# Designing a nanobody binder against an acylphosphatase from Actinomycetes

Target, acylphosphatase: MADRLTAYVHGLVQGVGFRWWVRGEAVELDLTGSATNLPDGRVCVVAEGSGDHLEELLHRLQEKRTSHRRPGRVDRVAFKWSPAKGERGFSVE

Starting binder, a nanobody (VHH): QVQLQESGGGLVQAGGSLRLSCAASGSTGNIYRSGWYRQAPGKLRELVAAIRSSGSTRYADSVKGRFTISRDNAKNTVYLQMNSLKAEDTAVYYCNAEKREGDFFVGYWGQGTQVTVSS

Every structure and every binding outcome on this page was computed; they show how good an interface was predicted to be, and no experiment stands behind them. Residues are numbered sequentially along each chain as shown.

## 1. E to Y at position 101

Round 1 made one replacement in the binder's CDR3 loop, E to Y at position 101, and predicted binding was stronger. E101 had formed a salt bridge with the target's R76, a strand residue. Y101 gave up that charge pairing and made no steady contact with the target in its place. The gain therefore isn't explained by the contacts. Y101 was carried forward in the new incumbent.

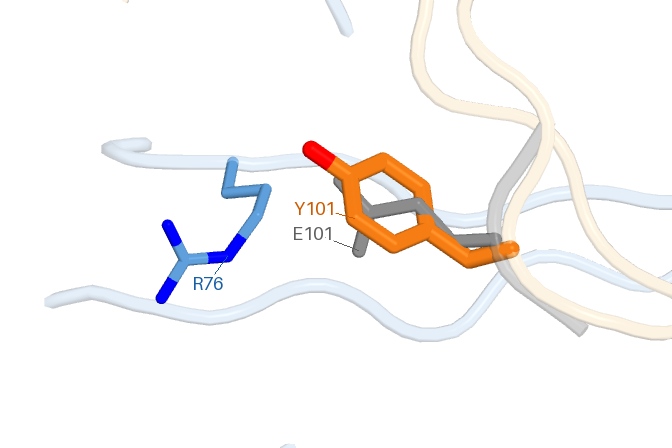
Close-up of E101Y with the target's R76; the old side chain is gray, the new one orange and the target blue. Dashes in these pictures mark polar contacts in a single prediction; a bond that most other predictions lack is treated as absent in the text.

## 2. E to N at position 98 and V to M at position 106

Round 2 paired two CDR3 replacements, E to N at position 98 and V to M at position 106. The pair was predicted to bind far more weakly, so the incumbent stayed. In the incumbent, E98 lay against the target's F79, and V106 packed against R76 and A78. The model found no reliable placement for the variant, so its contacts can't be read. N is shorter than E and may have covered F79 less well, but the round doesn't separate the two replacements.

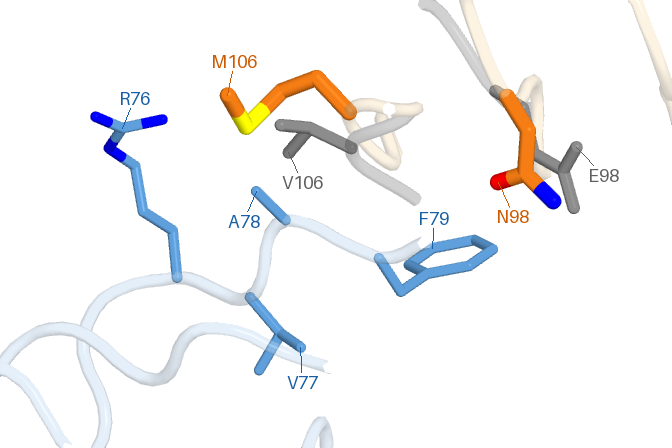
Close-up of E98N and V106M with the target's R76, V77, A78 and F79.

## 3. D to Y at position 103

The replacement in round 3 was D to Y at position 103, in CDR3, and by the model it was less likely to bind. D103 sat at the rim of the interface, with only slight contact to the target's F79 and K80. Y103 kept just a light touch on K80. A likely reason is charge: D is negative and suits a neighboring lysine, while Y is neutral. The incumbent kept D103.

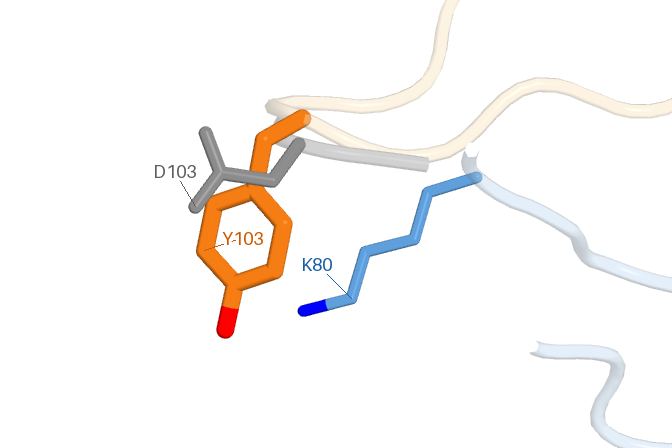
Close-up of D103Y with the target's K80.

## 4. E to D at position 98 and F to K at position 104

Round 4 combined E to D at position 98 with F to K at position 104, and the predicted effect was strongly negative. F104 was a central CDR3 contact, packed against the target's Y8, A78, F79 and K80. E98 rested on F79 beside it. The variant had no trustworthy predicted pose. Placing a positive lysine in a largely hydrophobic spot that also holds the target's own K80 probably hurt, though the shorter D98 may have contributed. Neither replacement was kept.

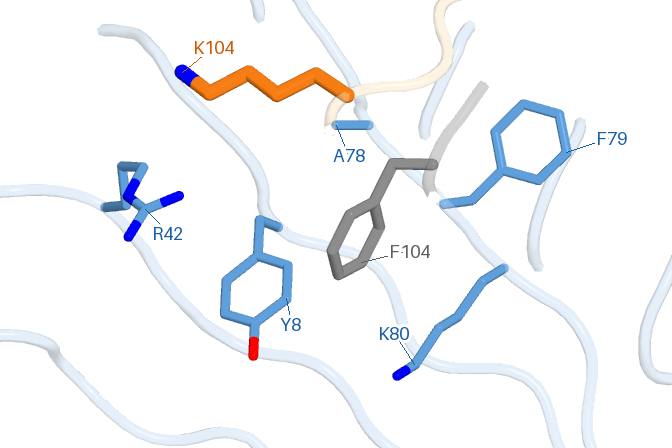
Close-up of F104K, the variant laid onto the earlier design's pose, with the target's Y8, R42, A78, F79 and K80.

## 5. V to M at position 106 and G to V at position 107

In round 5, V to M at position 106 was joined by G to V at position 107, its CDR3 neighbor. The result was computed to be very unfavorable. V106 had packed on the target's R76 and A78, while G107 had only brushed Q62, V77 and F79. Once again the model couldn't place the variant with confidence. Both new side chains are larger than the old ones, so crowding is a plausible cause, but this round can't say which of them mattered. The incumbent was unchanged.

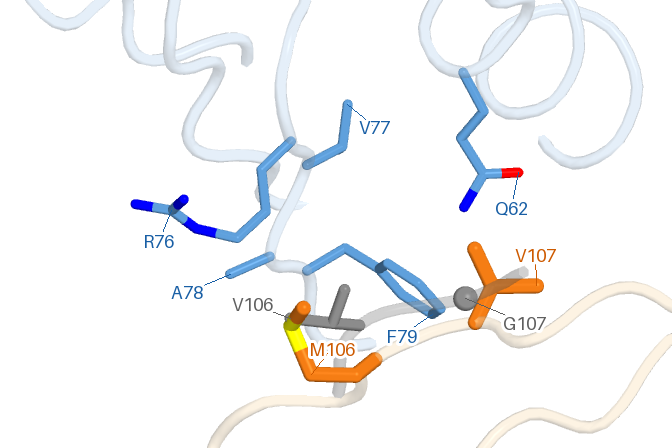
Close-up of V106M and G107V with the target's Q62, R76, V77, A78 and F79.

## 6. F to S at position 104 and F to Y at position 105

Round 6 altered two adjacent CDR3 aromatics, F to S at position 104 and F to Y at position 105. Predicted binding was far weaker. F104 had covered the target's Y8, A78, F79 and K80. F105 had packed on F79 and paired with it, backbone to backbone, through a hydrogen bond. No dependable pose came out for the variant. S is small and polar and can't fill the space of a phenylalanine, which may explain much of the loss, though the part played by Y105 is unknown. Both phenylalanines stayed in the incumbent.

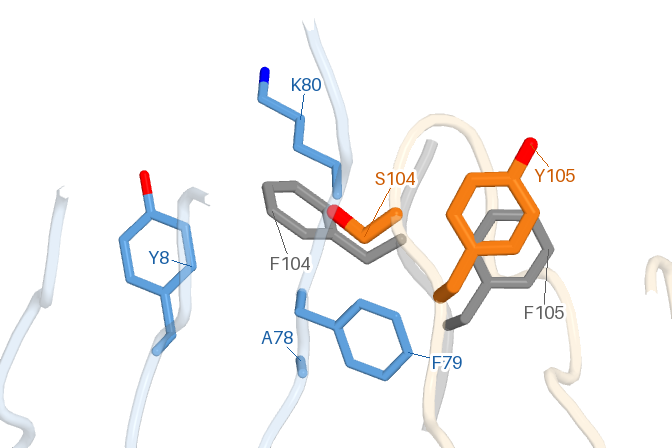
Close-up of F104S and F105Y with the target's Y8, A78, F79 and K80.

## 7. F to Y at position 104 and V to S at position 106

With F to Y at position 104 and V to S at position 106, round 7 gave a design predicted to bind much more weakly. This time the pose was readable. Y104 still packed on the target's Y8, F79 and K80 but no longer on A78. S106 lost V106's packing on R76 and A78, keeping only faint contact with R76, V77 and F79. Less hydrophobic surface at both positions probably counted against the pair, in shares that can't be told apart. The incumbent remained.

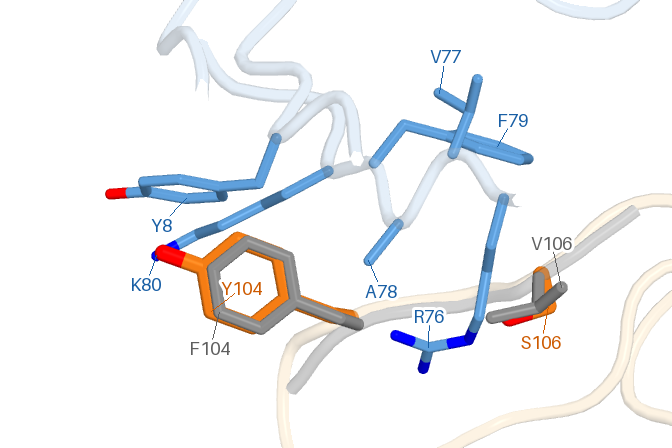
Close-up of F104Y and V106S with the target's Y8, R76, V77, A78, F79 and K80.

## 8. G to V at position 107

Round 8 tested G to V at position 107 by itself, and the model rated it far less likely to bind. G107 had made only marginal contact with the target's Q62, V77 and F79, so little direct packing was at stake. The variant had no confident placement. Glycine has no side chain, and the added bulk of valine was probably poorly tolerated here. This one replacement was enough for a large predicted loss, and G107 was retained.

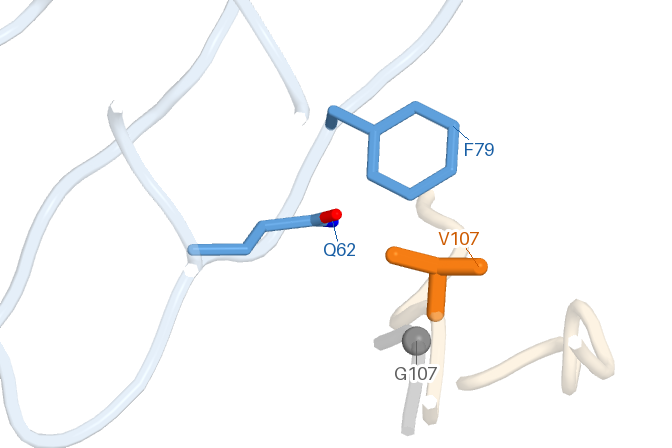
Close-up of G107V with the target's Q62 and F79.

## 9. V to D at position 106

Round 9 brought V to D at position 106, and predicted binding was about the same. V106 had packed on the target's R76 and A78. D106 lost the contact with A78 but stayed against R76 and formed a salt bridge with it. The likely reading is an even trade, with hydrophobic contact given up for a pairing of opposite charges. With no predicted gain, V106 stayed in the incumbent.

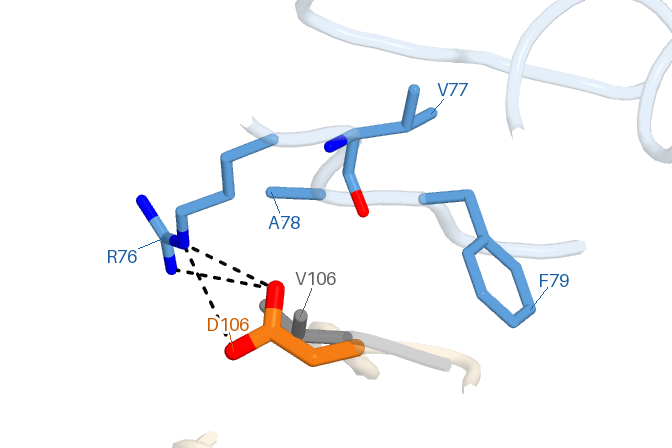
Close-up of V106D with the target's R76, V77, A78 and F79.

## 10. N to G at position 30 and V to L at position 106

Round 10 joined N to G at position 30, in CDR1, with V to L at position 106, and the pair was computed to be favorable. Position 30 had no steady contact with the target before or after. L106 packed on the same target residues as V106, R76 and A78, and the binder's Y101 now packed on A78 too. Leucine's larger hydrophobic side chain may have helped, but the pair was never split, so the credit stays shared. G30 and L106 both entered the new incumbent.

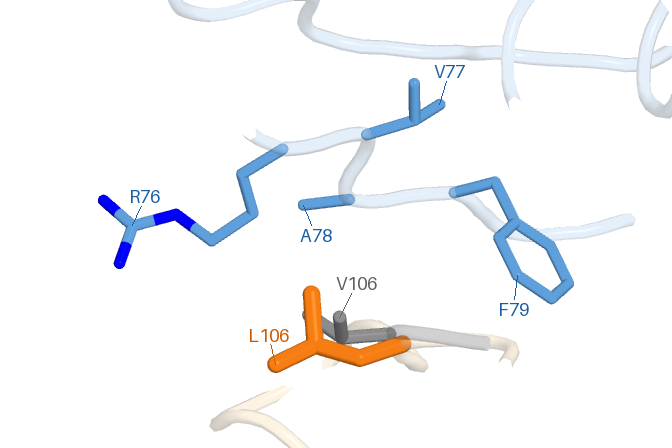
Close-up of V106L with the target's R76, V77, A78 and F79.

## 11. Y to A at position 101

Round 11 returned to position 101 with Y to A, and the variant was predicted to bind more weakly. In the incumbent, Y101 hydrogen-bonded to the target's R76 and packed on A78. A101 had no steady contact with the target. Alanine is too small and too nonpolar to replace either interaction, which probably accounts for the loss. Y101 was kept.

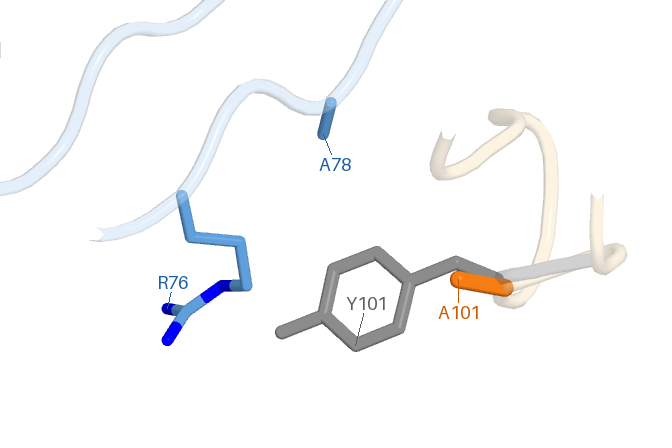
Close-up of Y101A with the target's R76 and A78.

## 12. R to Y at position 52 and F to L at position 104

The two replacements of round 12 were R to Y at position 52, in CDR2, and F to L at position 104. Together they were more likely to bind, by the model. Position 52 made no steady contact with the target either way. L104 packed on the same four target residues as F104 had: Y8, A78, F79 and K80. The contacts don't explain the gain, and nothing here shows which replacement brought it. Both Y52 and L104 were carried forward.

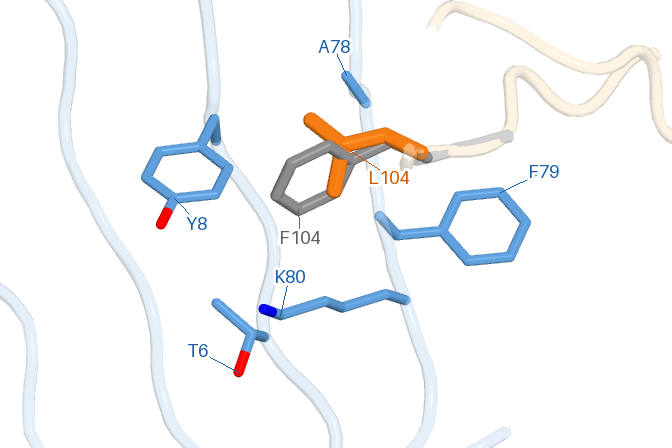
Close-up of F104L with the target's T6, Y8, A78, F79 and K80.

## 13. L to Y at position 104

Round 13 tried L to Y at position 104, and the predicted effect was negative. Y104 still packed on the target's Y8, A78, F79 and K80, so the local contacts looked intact. Elsewhere, the binder's framework residue W109 lost its packing on the target's H59. The bulkier, more polar tyrosine may have fitted this hydrophobic spot less well than leucine. L104 remained in the incumbent.

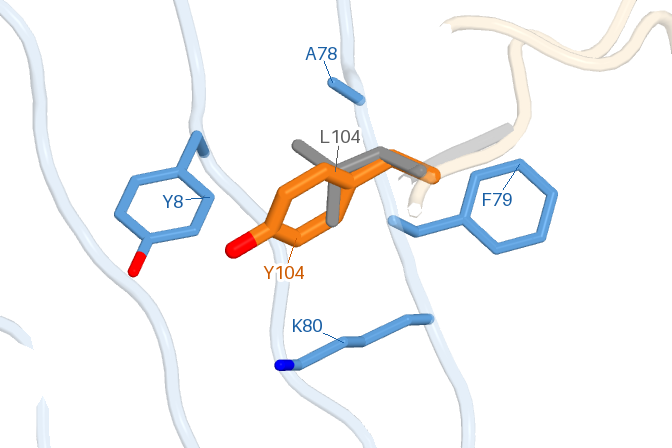
Close-up of L104Y with the target's Y8, A78, F79 and K80.

## 14. G to H at position 107

In round 14, G to H at position 107 was predicted to bind far more weakly. H107 made no steady contact, and the whole binder shifted on the target. That shift cost framework contacts: Y37's hydrogen bond to the target's E55, and W109's packing on H59 and Q62. As with valine, a side chain at this glycine position was probably too bulky. The incumbent kept G107.

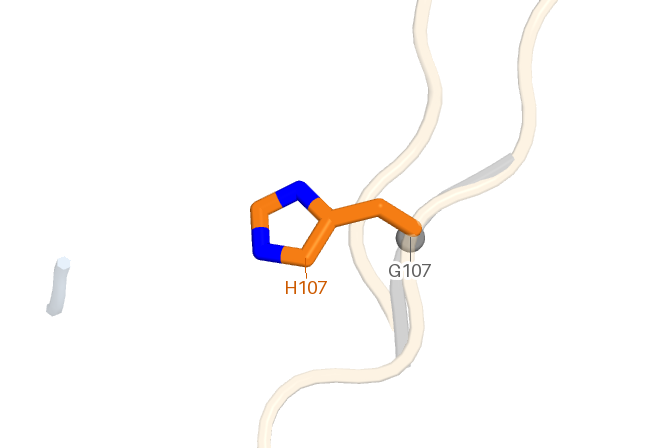
Close-up of G107H, the old binder laid onto the new pose, with no target residue close enough to be drawn.

## 15. E to G at position 98 and D to S at position 103

Round 15 cut back two CDR3 side chains, E to G at position 98 and D to S at position 103, and the outcome was computed to be very unfavorable. E98 had packed on the target's F79, and D103 had lightly touched K80. The variant's pose was too uncertain to read. G98 has no side chain to lay against F79, a probable weakness, but the loss can't be assigned to one position. Both original residues were kept.

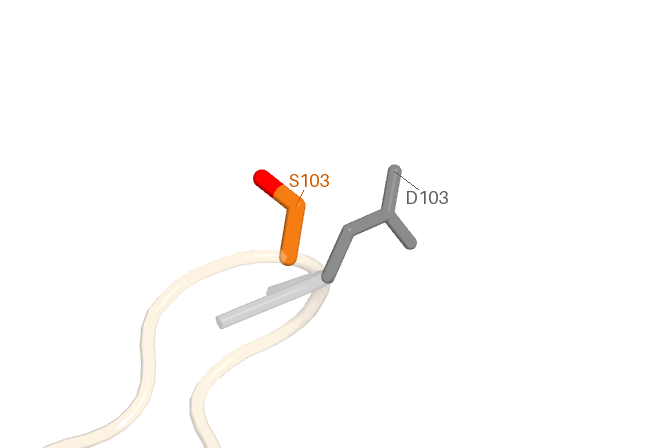
Close-up of D103S, the variant laid onto the earlier design's pose, with no target residue close enough to be drawn.

## 16. E to M at position 98

Round 16 replaced E with M at position 98, leaving predicted binding essentially level. M98 packed on the target's F79 just as E98 had, and the binder's Y37 gained packing on E55. Methionine is uncharged but similar in length to glutamate, which suggests that reach matters more here than charge. E98 stayed in the incumbent.

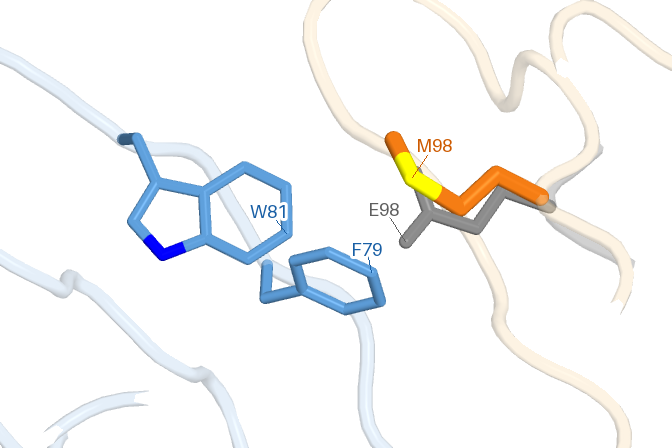
Close-up of E98M with the target's F79 and W81.

## 17. F to N at position 105

Round 17 made the replacement F to N at position 105, and no real change in binding was predicted. N105 kept the backbone-to-backbone hydrogen bond with the target's F79 and still packed on it. Its side chain added a hydrogen bond to F79's backbone. That polar contact may have offset the loss of the aromatic ring. The incumbent kept F105.

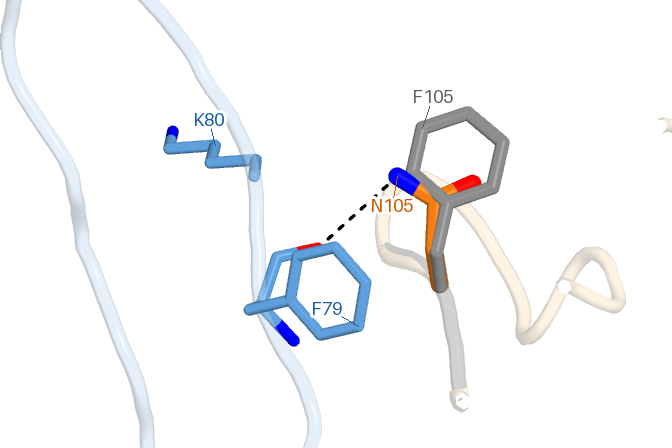
Close-up of F105N with the target's F79 and K80.

## The final design

The overall best was the incumbent from round 12, carrying G30, Y52, Y101, L104 and L106. It was predicted to bind far more tightly than the starting design, with a confident interface.

Final binder: QVQLQESGGGLVQAGGSLRLSCAASGSTGGIYRSGWYRQAPGKLRELVAAIYSSGSTRYADSVKGRFTISRDNAKNTVYLQMNSLKAEDTAVYYCNAEKRYGDLFLGYWGQGTQVTVSS

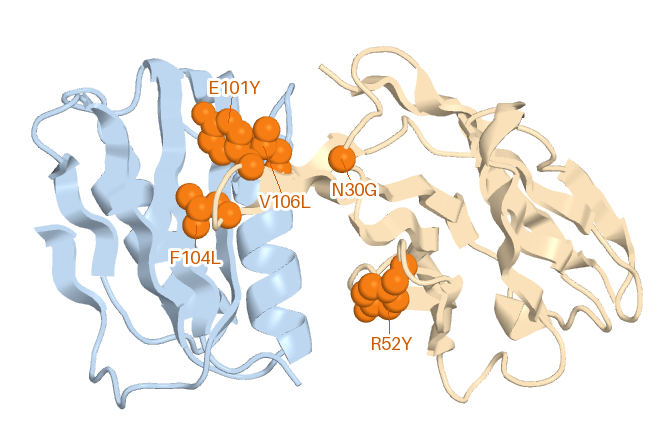
The whole final complex, target pale blue and binder pale orange, with the side chains that differ from the start as orange spheres.

## What this target wants from a binder

The predictions favor a CDR3 that lies along the target's strand residues R76 to K80, with framework residues Y37, L44, R45 and W109 reaching E55, E56, H59 and Q62.

Position 104 is best filled by a hydrophobic side chain covering Y8, A78, F79 and K80. Leucine was predicted to beat tyrosine there, while leucine against phenylalanine was never tested alone. Lysine and serine appeared only in pairs that did badly.

Position 106 suits leucine or valine over R76 and A78. Aspartate held level by pairing with R76; serine and methionine were seen only in losing pairs.

At position 101, tyrosine was favored over both glutamate and alanine, and in the final design it hydrogen-bonds to R76 and packs on R76 and A78.

Position 98 seems to need a side chain long enough to cover F79, since glutamate and methionine scored alike. The shorter N, D and G all lost, though always alongside another replacement. Position 105 tolerated phenylalanine or asparagine, both of which kept the backbone pairing with F79.

Aspartate is the safer choice at position 103, near K80. Above all, the predictions favor leaving G107 alone, as both valine and histidine brought large predicted losses there.